User: The target is a mycothiol-dependent enzyme of the maleylpyruvate isomerase family, from Actinomycetes.

Target sequence: MSLSVDDCTSAIARYSTALGDAARGNLDARVEHCPEWSVADLVHHVTDVHWFWRTIAAETLDAPPEDDSHPPRAEDDRLVNVFEAGAREIVDVLAGADQSAACWTWYPSQQDVAFITRHQVQEAMVHAWDAANAAGRPLDLEPRLAADSIDEFLTTSLAEEDDARSGDFPPFEATICLRATDTGDAWTLTDGGVPGSLVMIRGGTEGVPTLTAPAGDLLLWIYQRRDAVPGDVPADVVDRFRRLSGTD

Starting minibinder: MRPLDMEKTKKVFEEVLEENKDKHLEPEEFMYKGFRELRKRGLGPQTPEQSKEANKEFYKMLKVFYRKKN

Advisor: All structures and effects described here are computed from predicted binding interfaces, rather than measured.

User: Which way does affinity move with K69L, in the binder's third helix?

Advisor: Downward, in the prediction. Neither lysine nor leucine keeps steady contact with the target, so local contacts don't explain the drop.

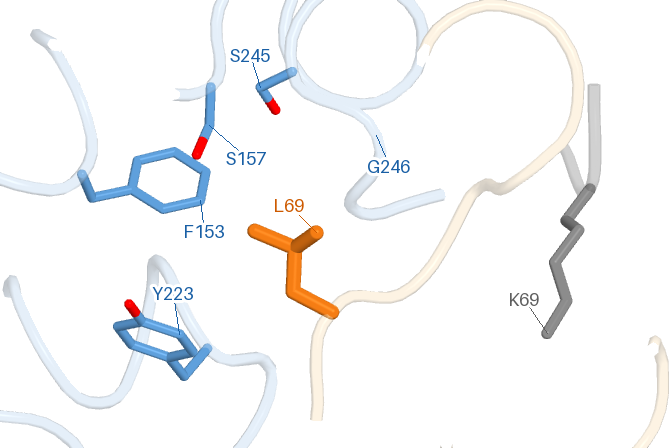
K69L near target S157, S245 and G246, with the old side chain gray, the new one orange and target residues blue. Here and below, any dashes link polar atoms that lie close in one sampled model; the text counts only contacts that most of the models share.

User: True or false: Y66F, in the same helix, weakens the starting design.

Advisor: True, predicted binding is weaker. Both rings rest against target G246, T247 and D248, which suggests that the tyrosine hydroxyl adds something beyond packing.

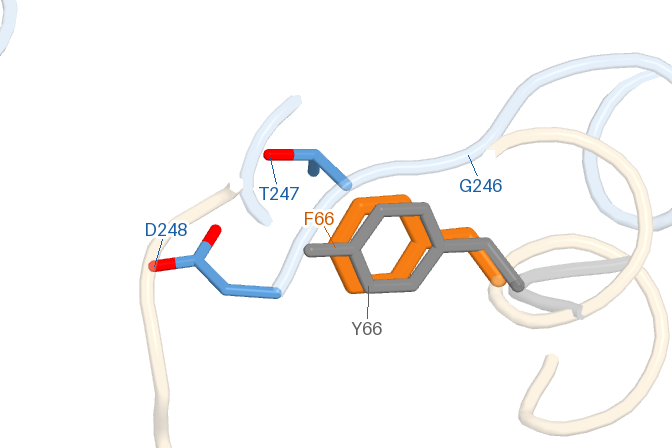
Y66F beside target G246, T247 and D248.

User: Is N70L, at the binder's tail, harmful or helpful?

Advisor: Harmful, as modelled. Asparagine only grazes target R243, while leucine packs against R243 and D248. These charged residues may be poor partners for a hydrophobic side chain.

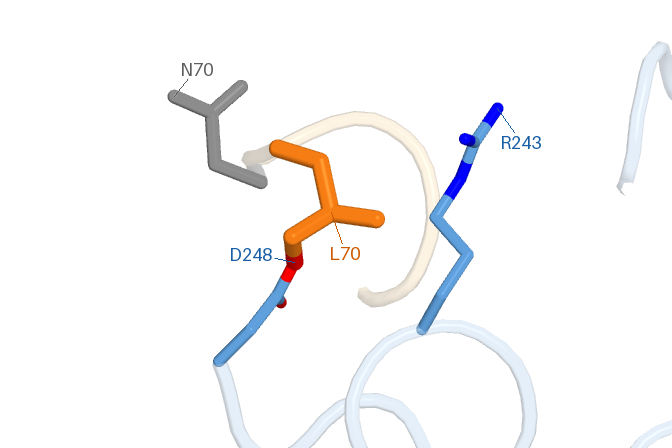
N70L with target R243 and D248.

User: How does the Y66D mutant compare with the starting design?

Advisor: Its predicted affinity falls far short. The ring's packing against target G246, T247 and D248 gives way to a glancing contact with D248. Lost surface and neighboring negative charges probably both hurt.

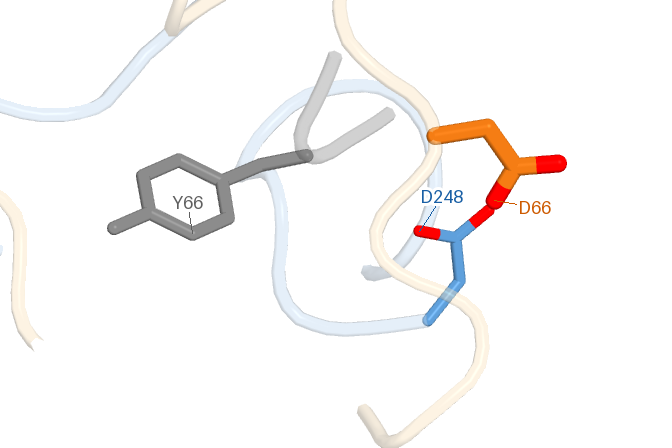
Y66D near target D248.

User: Which way does affinity go with K69M?

Advisor: Downward, by prediction. Methionine, like lysine and leucine, finds no lasting partner on the target, leaving the preference for lysine unexplained.

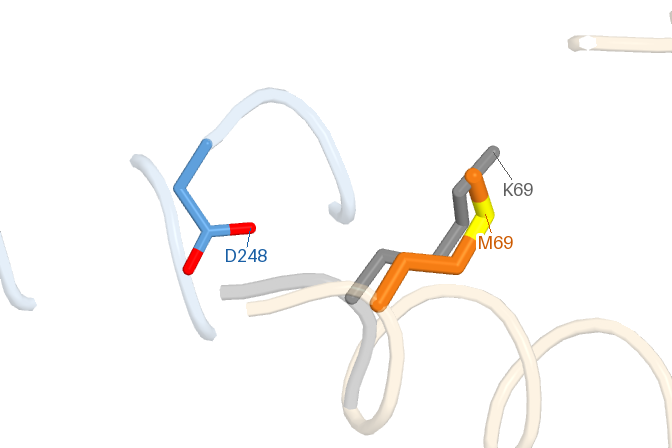
K69M with target D248.

User: True or false: E29D, in the second helix, makes a weaker binder.

Advisor: False, it is predicted to bind more strongly and becomes the best design so far. Glutamate hydrogen-bonds to target H45, which the shorter aspartate hardly reaches, while binder Y32 gains a hydrogen bond to target H70. A smaller side chain may let the helix settle better, though that new bond also appears in poorer mutants.

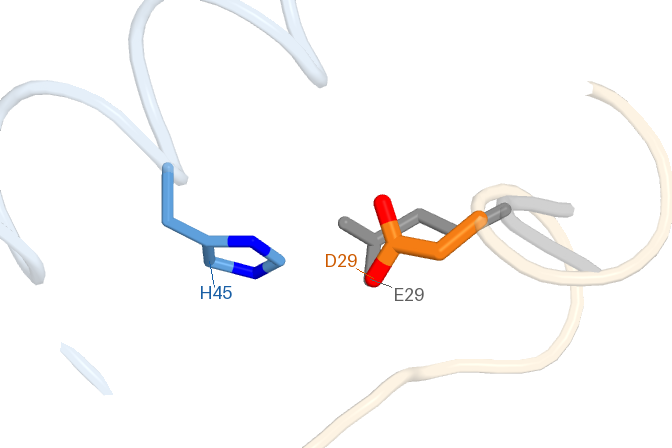
E29D beside target H45.

User: With E29D carried forward, is Y59P in the third helix harmful or helpful?

Advisor: Very harmful, in the model. Tyrosine lies against target W106, Y107 and P108 and hydrogen-bonds to the backbone of T156. Proline keeps only the P108 contact and, lacking a backbone NH, probably disturbs the helix too.

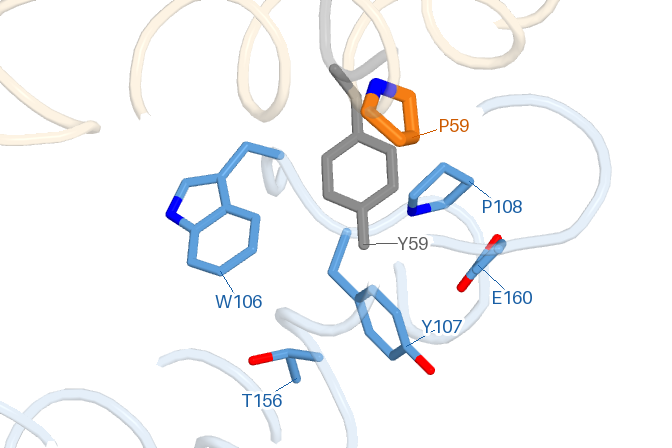
Y59P among target W106, Y107, P108, T156 and E160.

User: How does D29H compare with the best design so far?

Advisor: It falls short in predicted affinity. Where aspartate just brushes target H45, histidine packs against it and hydrogen-bonds to target D48. Both glutamate and histidine thus touch more yet fare worse, suggesting that this spot suits a small residue.

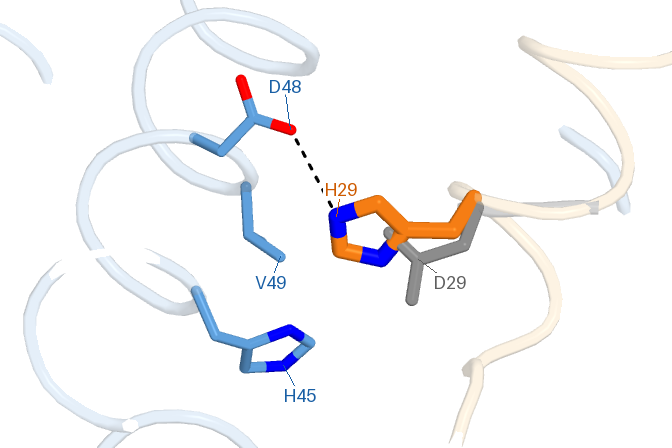
D29H with target H45, D48 and V49.

User: Where does R36N, in the second helix, take the affinity?

Advisor: Upward, in the prediction, making this the best design so far. Arginine forms a salt bridge with target D67. Asparagine instead hydrogen-bonds to the backbone of target P65 and D67 and packs against E66 and D67. Its short amide seems to fit this stretch of backbone better.

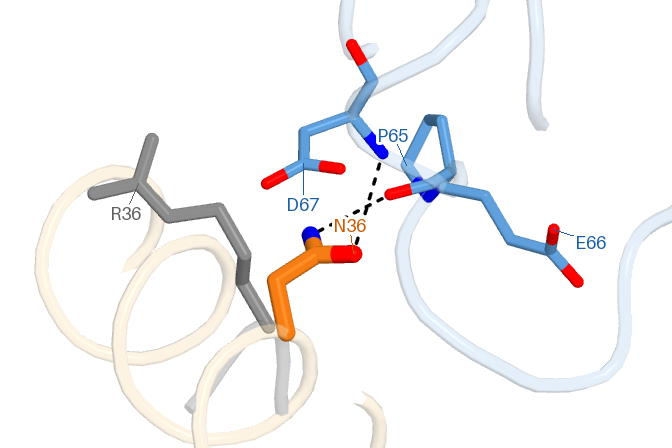
R36N beside target P65, E66 and D67.

User: True or false: with E29D and R36N in place, N36E weakens binding.

Advisor: True, predicted binding is much weaker. The hydrogen bonds to the backbone of target P65 and D67 vanish. Glutamate's carboxylate cannot donate such bonds, and it sits close to D67, which likely repels it.

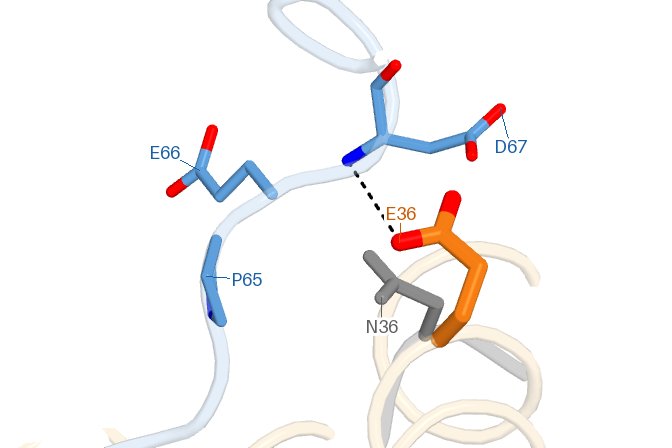
N36E beside target P65, E66 and D67.

User: Is K52L, in the third helix, harmful or helpful?

Advisor: Neither, it is modelled as roughly neutral and is not kept. Lysine has no steady partner, whereas leucine meets target P108 and Q111. Losses elsewhere, including binder K60's contact with target D162, may offset that gain.

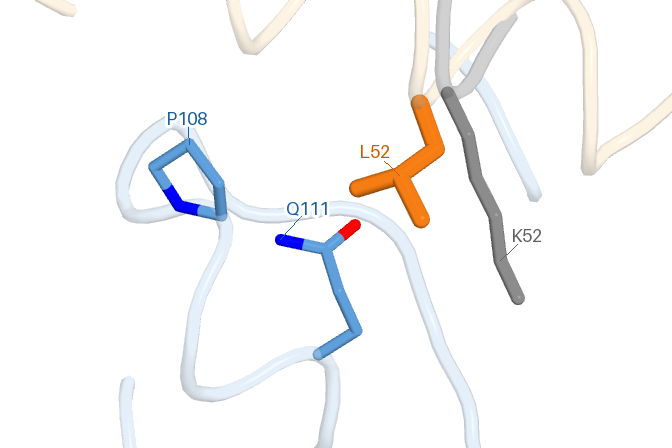
K52L with target P108 and Q111.

User: How does V64N, further along that helix, compare with the best design so far?

Advisor: It matches it closely in computed affinity, so valine stays. Valine packs against target D163 and F169, while asparagine only skims G167, D168 and F169. That packing appears dispensable.

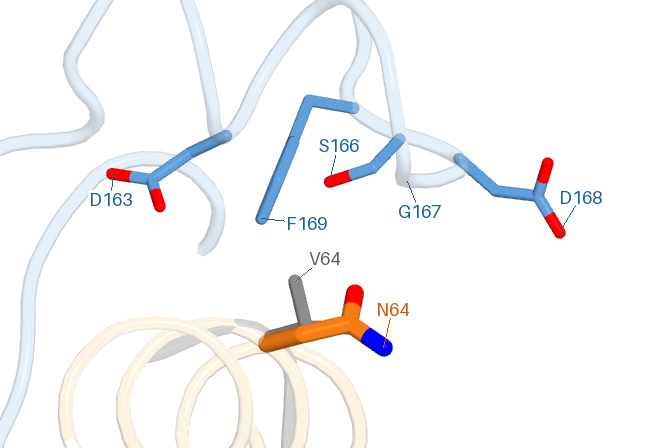
V64N near target D163, G167, D168 and F169.

User: Which way does affinity move with K56V, also in the third helix?

Advisor: Predicted affinity stays put, and lysine remains. Both side chains lean on target P108, so a hydrocarbon contact seems sufficient, with or without a charge.

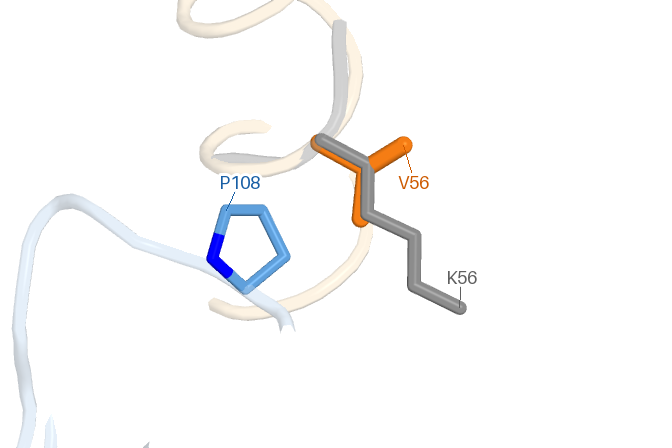
K56V beside target P108.

User: True or false: K63F, in the same helix, gives a weaker binder.

Advisor: False, predicted binding barely shifts, and the mutation is not kept. Lysine forms salt bridges with target E160 and D163 and a hydrogen bond to the backbone of L158. Phenylalanine instead lies against target W106 and T247, apparently an even trade of polar bonds for packing.

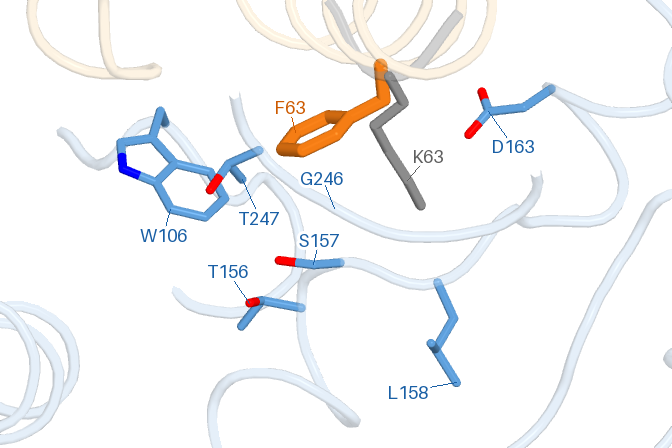
K63F among target W106, L158, D163 and T247.

User: Is R39A, in the second helix, harmful or helpful?

Advisor: Harmful, by prediction. Arginine hydrogen-bonds to the backbone of target P64 and P65 and rests against E66. Alanine, short and nonpolar, keeps none of these contacts.

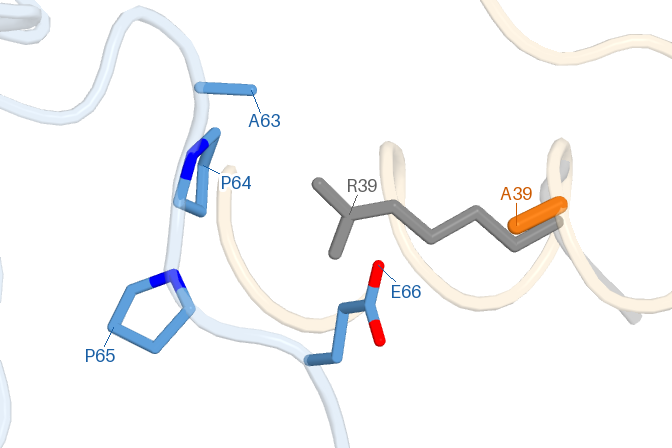
R39A near target A63, P64, P65 and E66.

User: How does R39I compare with the best design so far?

Advisor: It falls short in modelled affinity. Isoleucine retains the packing against target E66 but loses the bonds to P64 and P65. Together with alanine, this points to hydrogen bonding as arginine's likely contribution.

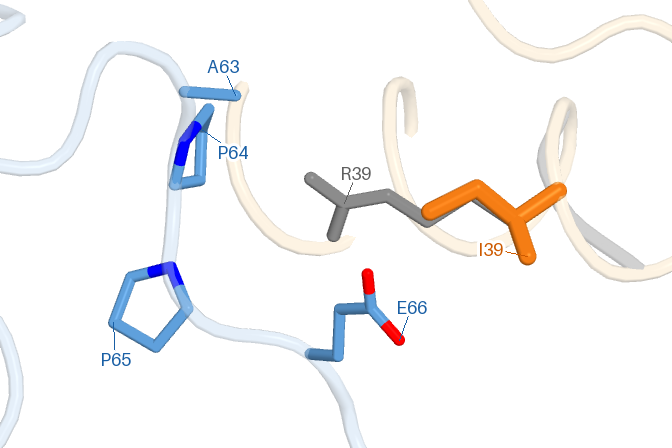
R39I near target A63, P64, P65 and E66.

User: Where does affinity go with E28D, early in the second helix?

Advisor: Essentially nowhere, in the prediction, so glutamate stays. Aspartate keeps the packing against target F52 and W53 and the hydrogen bond to W53. It loses contact with target W106 but also avoids the nearby negative charge of E123, and these effects may cancel.

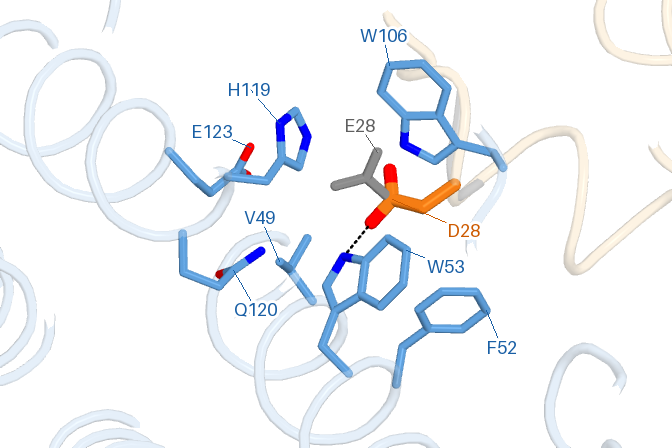
E28D among target F52, W53, W106 and E123.

User: True or false: K40N, late in that helix, weakens binding.

Advisor: False, computed binding hardly changes, and lysine is retained. Its salt bridge with target D67 shrinks to a faint touch with asparagine. As at binder position 36, pairing charges with D67 seems unnecessary.

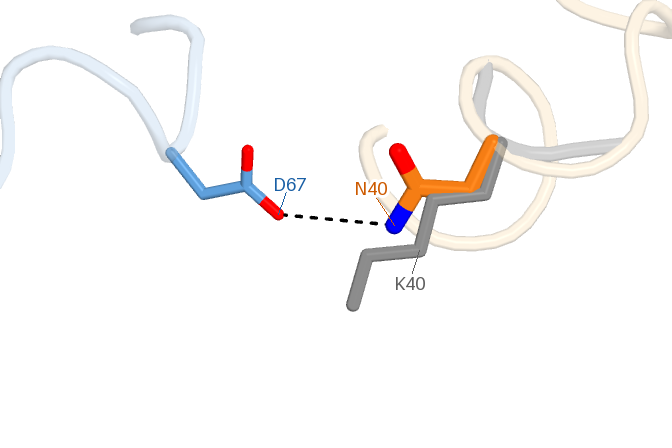
K40N beside target D67.

User: Which design is best overall?

Advisor: The one carrying E29D and R36N, which is predicted to bind far better than the start and has a confidently modelled interface.

Final sequence: MRPLDMEKTKKVFEEVLEENKDKHLEPEDFMYKGFNELRKRGLGPQTPEQSKEANKEFYKMLKVFYRKKN

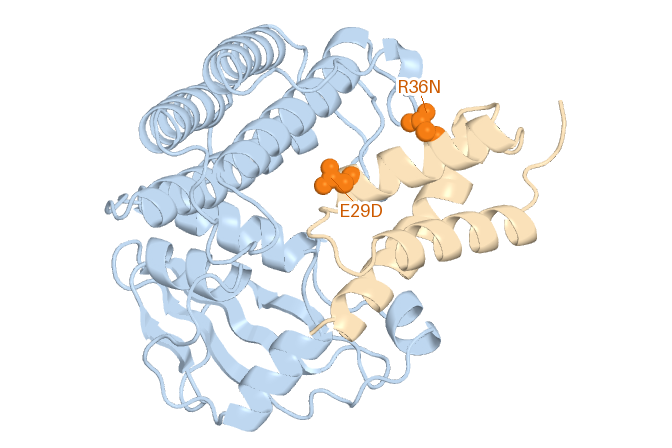
The final complex, with the target pale blue, the binder pale orange and the side chains from E29D and R36N as orange spheres.

User: What does this target want from a binder?

Advisor: The predictions favor two tyrosines on the binder's third helix: Y59 against target W106, Y107 and P108, and Y66 against target G246, T247 and D248. On the second helix, they favor hydrogen-bond donors, N36 and R39, facing the target backbone from P64 to D67, and a short aspartate at binder position 29 near target H45. Binder M31, Y32 and F35 also pack against the target, though no mutant tests them.

Binder positions 28, 40, 52, 56, 63 and 64 tolerate the one substitution tried at each, and extra contacts or salt bridges do not reliably improve predicted binding. The predictions argue most strongly against proline at binder position 59 and acidic residues at 36 or 66, next to the target's aspartates. They also disfavor phenylalanine at 66, larger residues at 29, and hydrophobic replacements at 39, 69 and 70.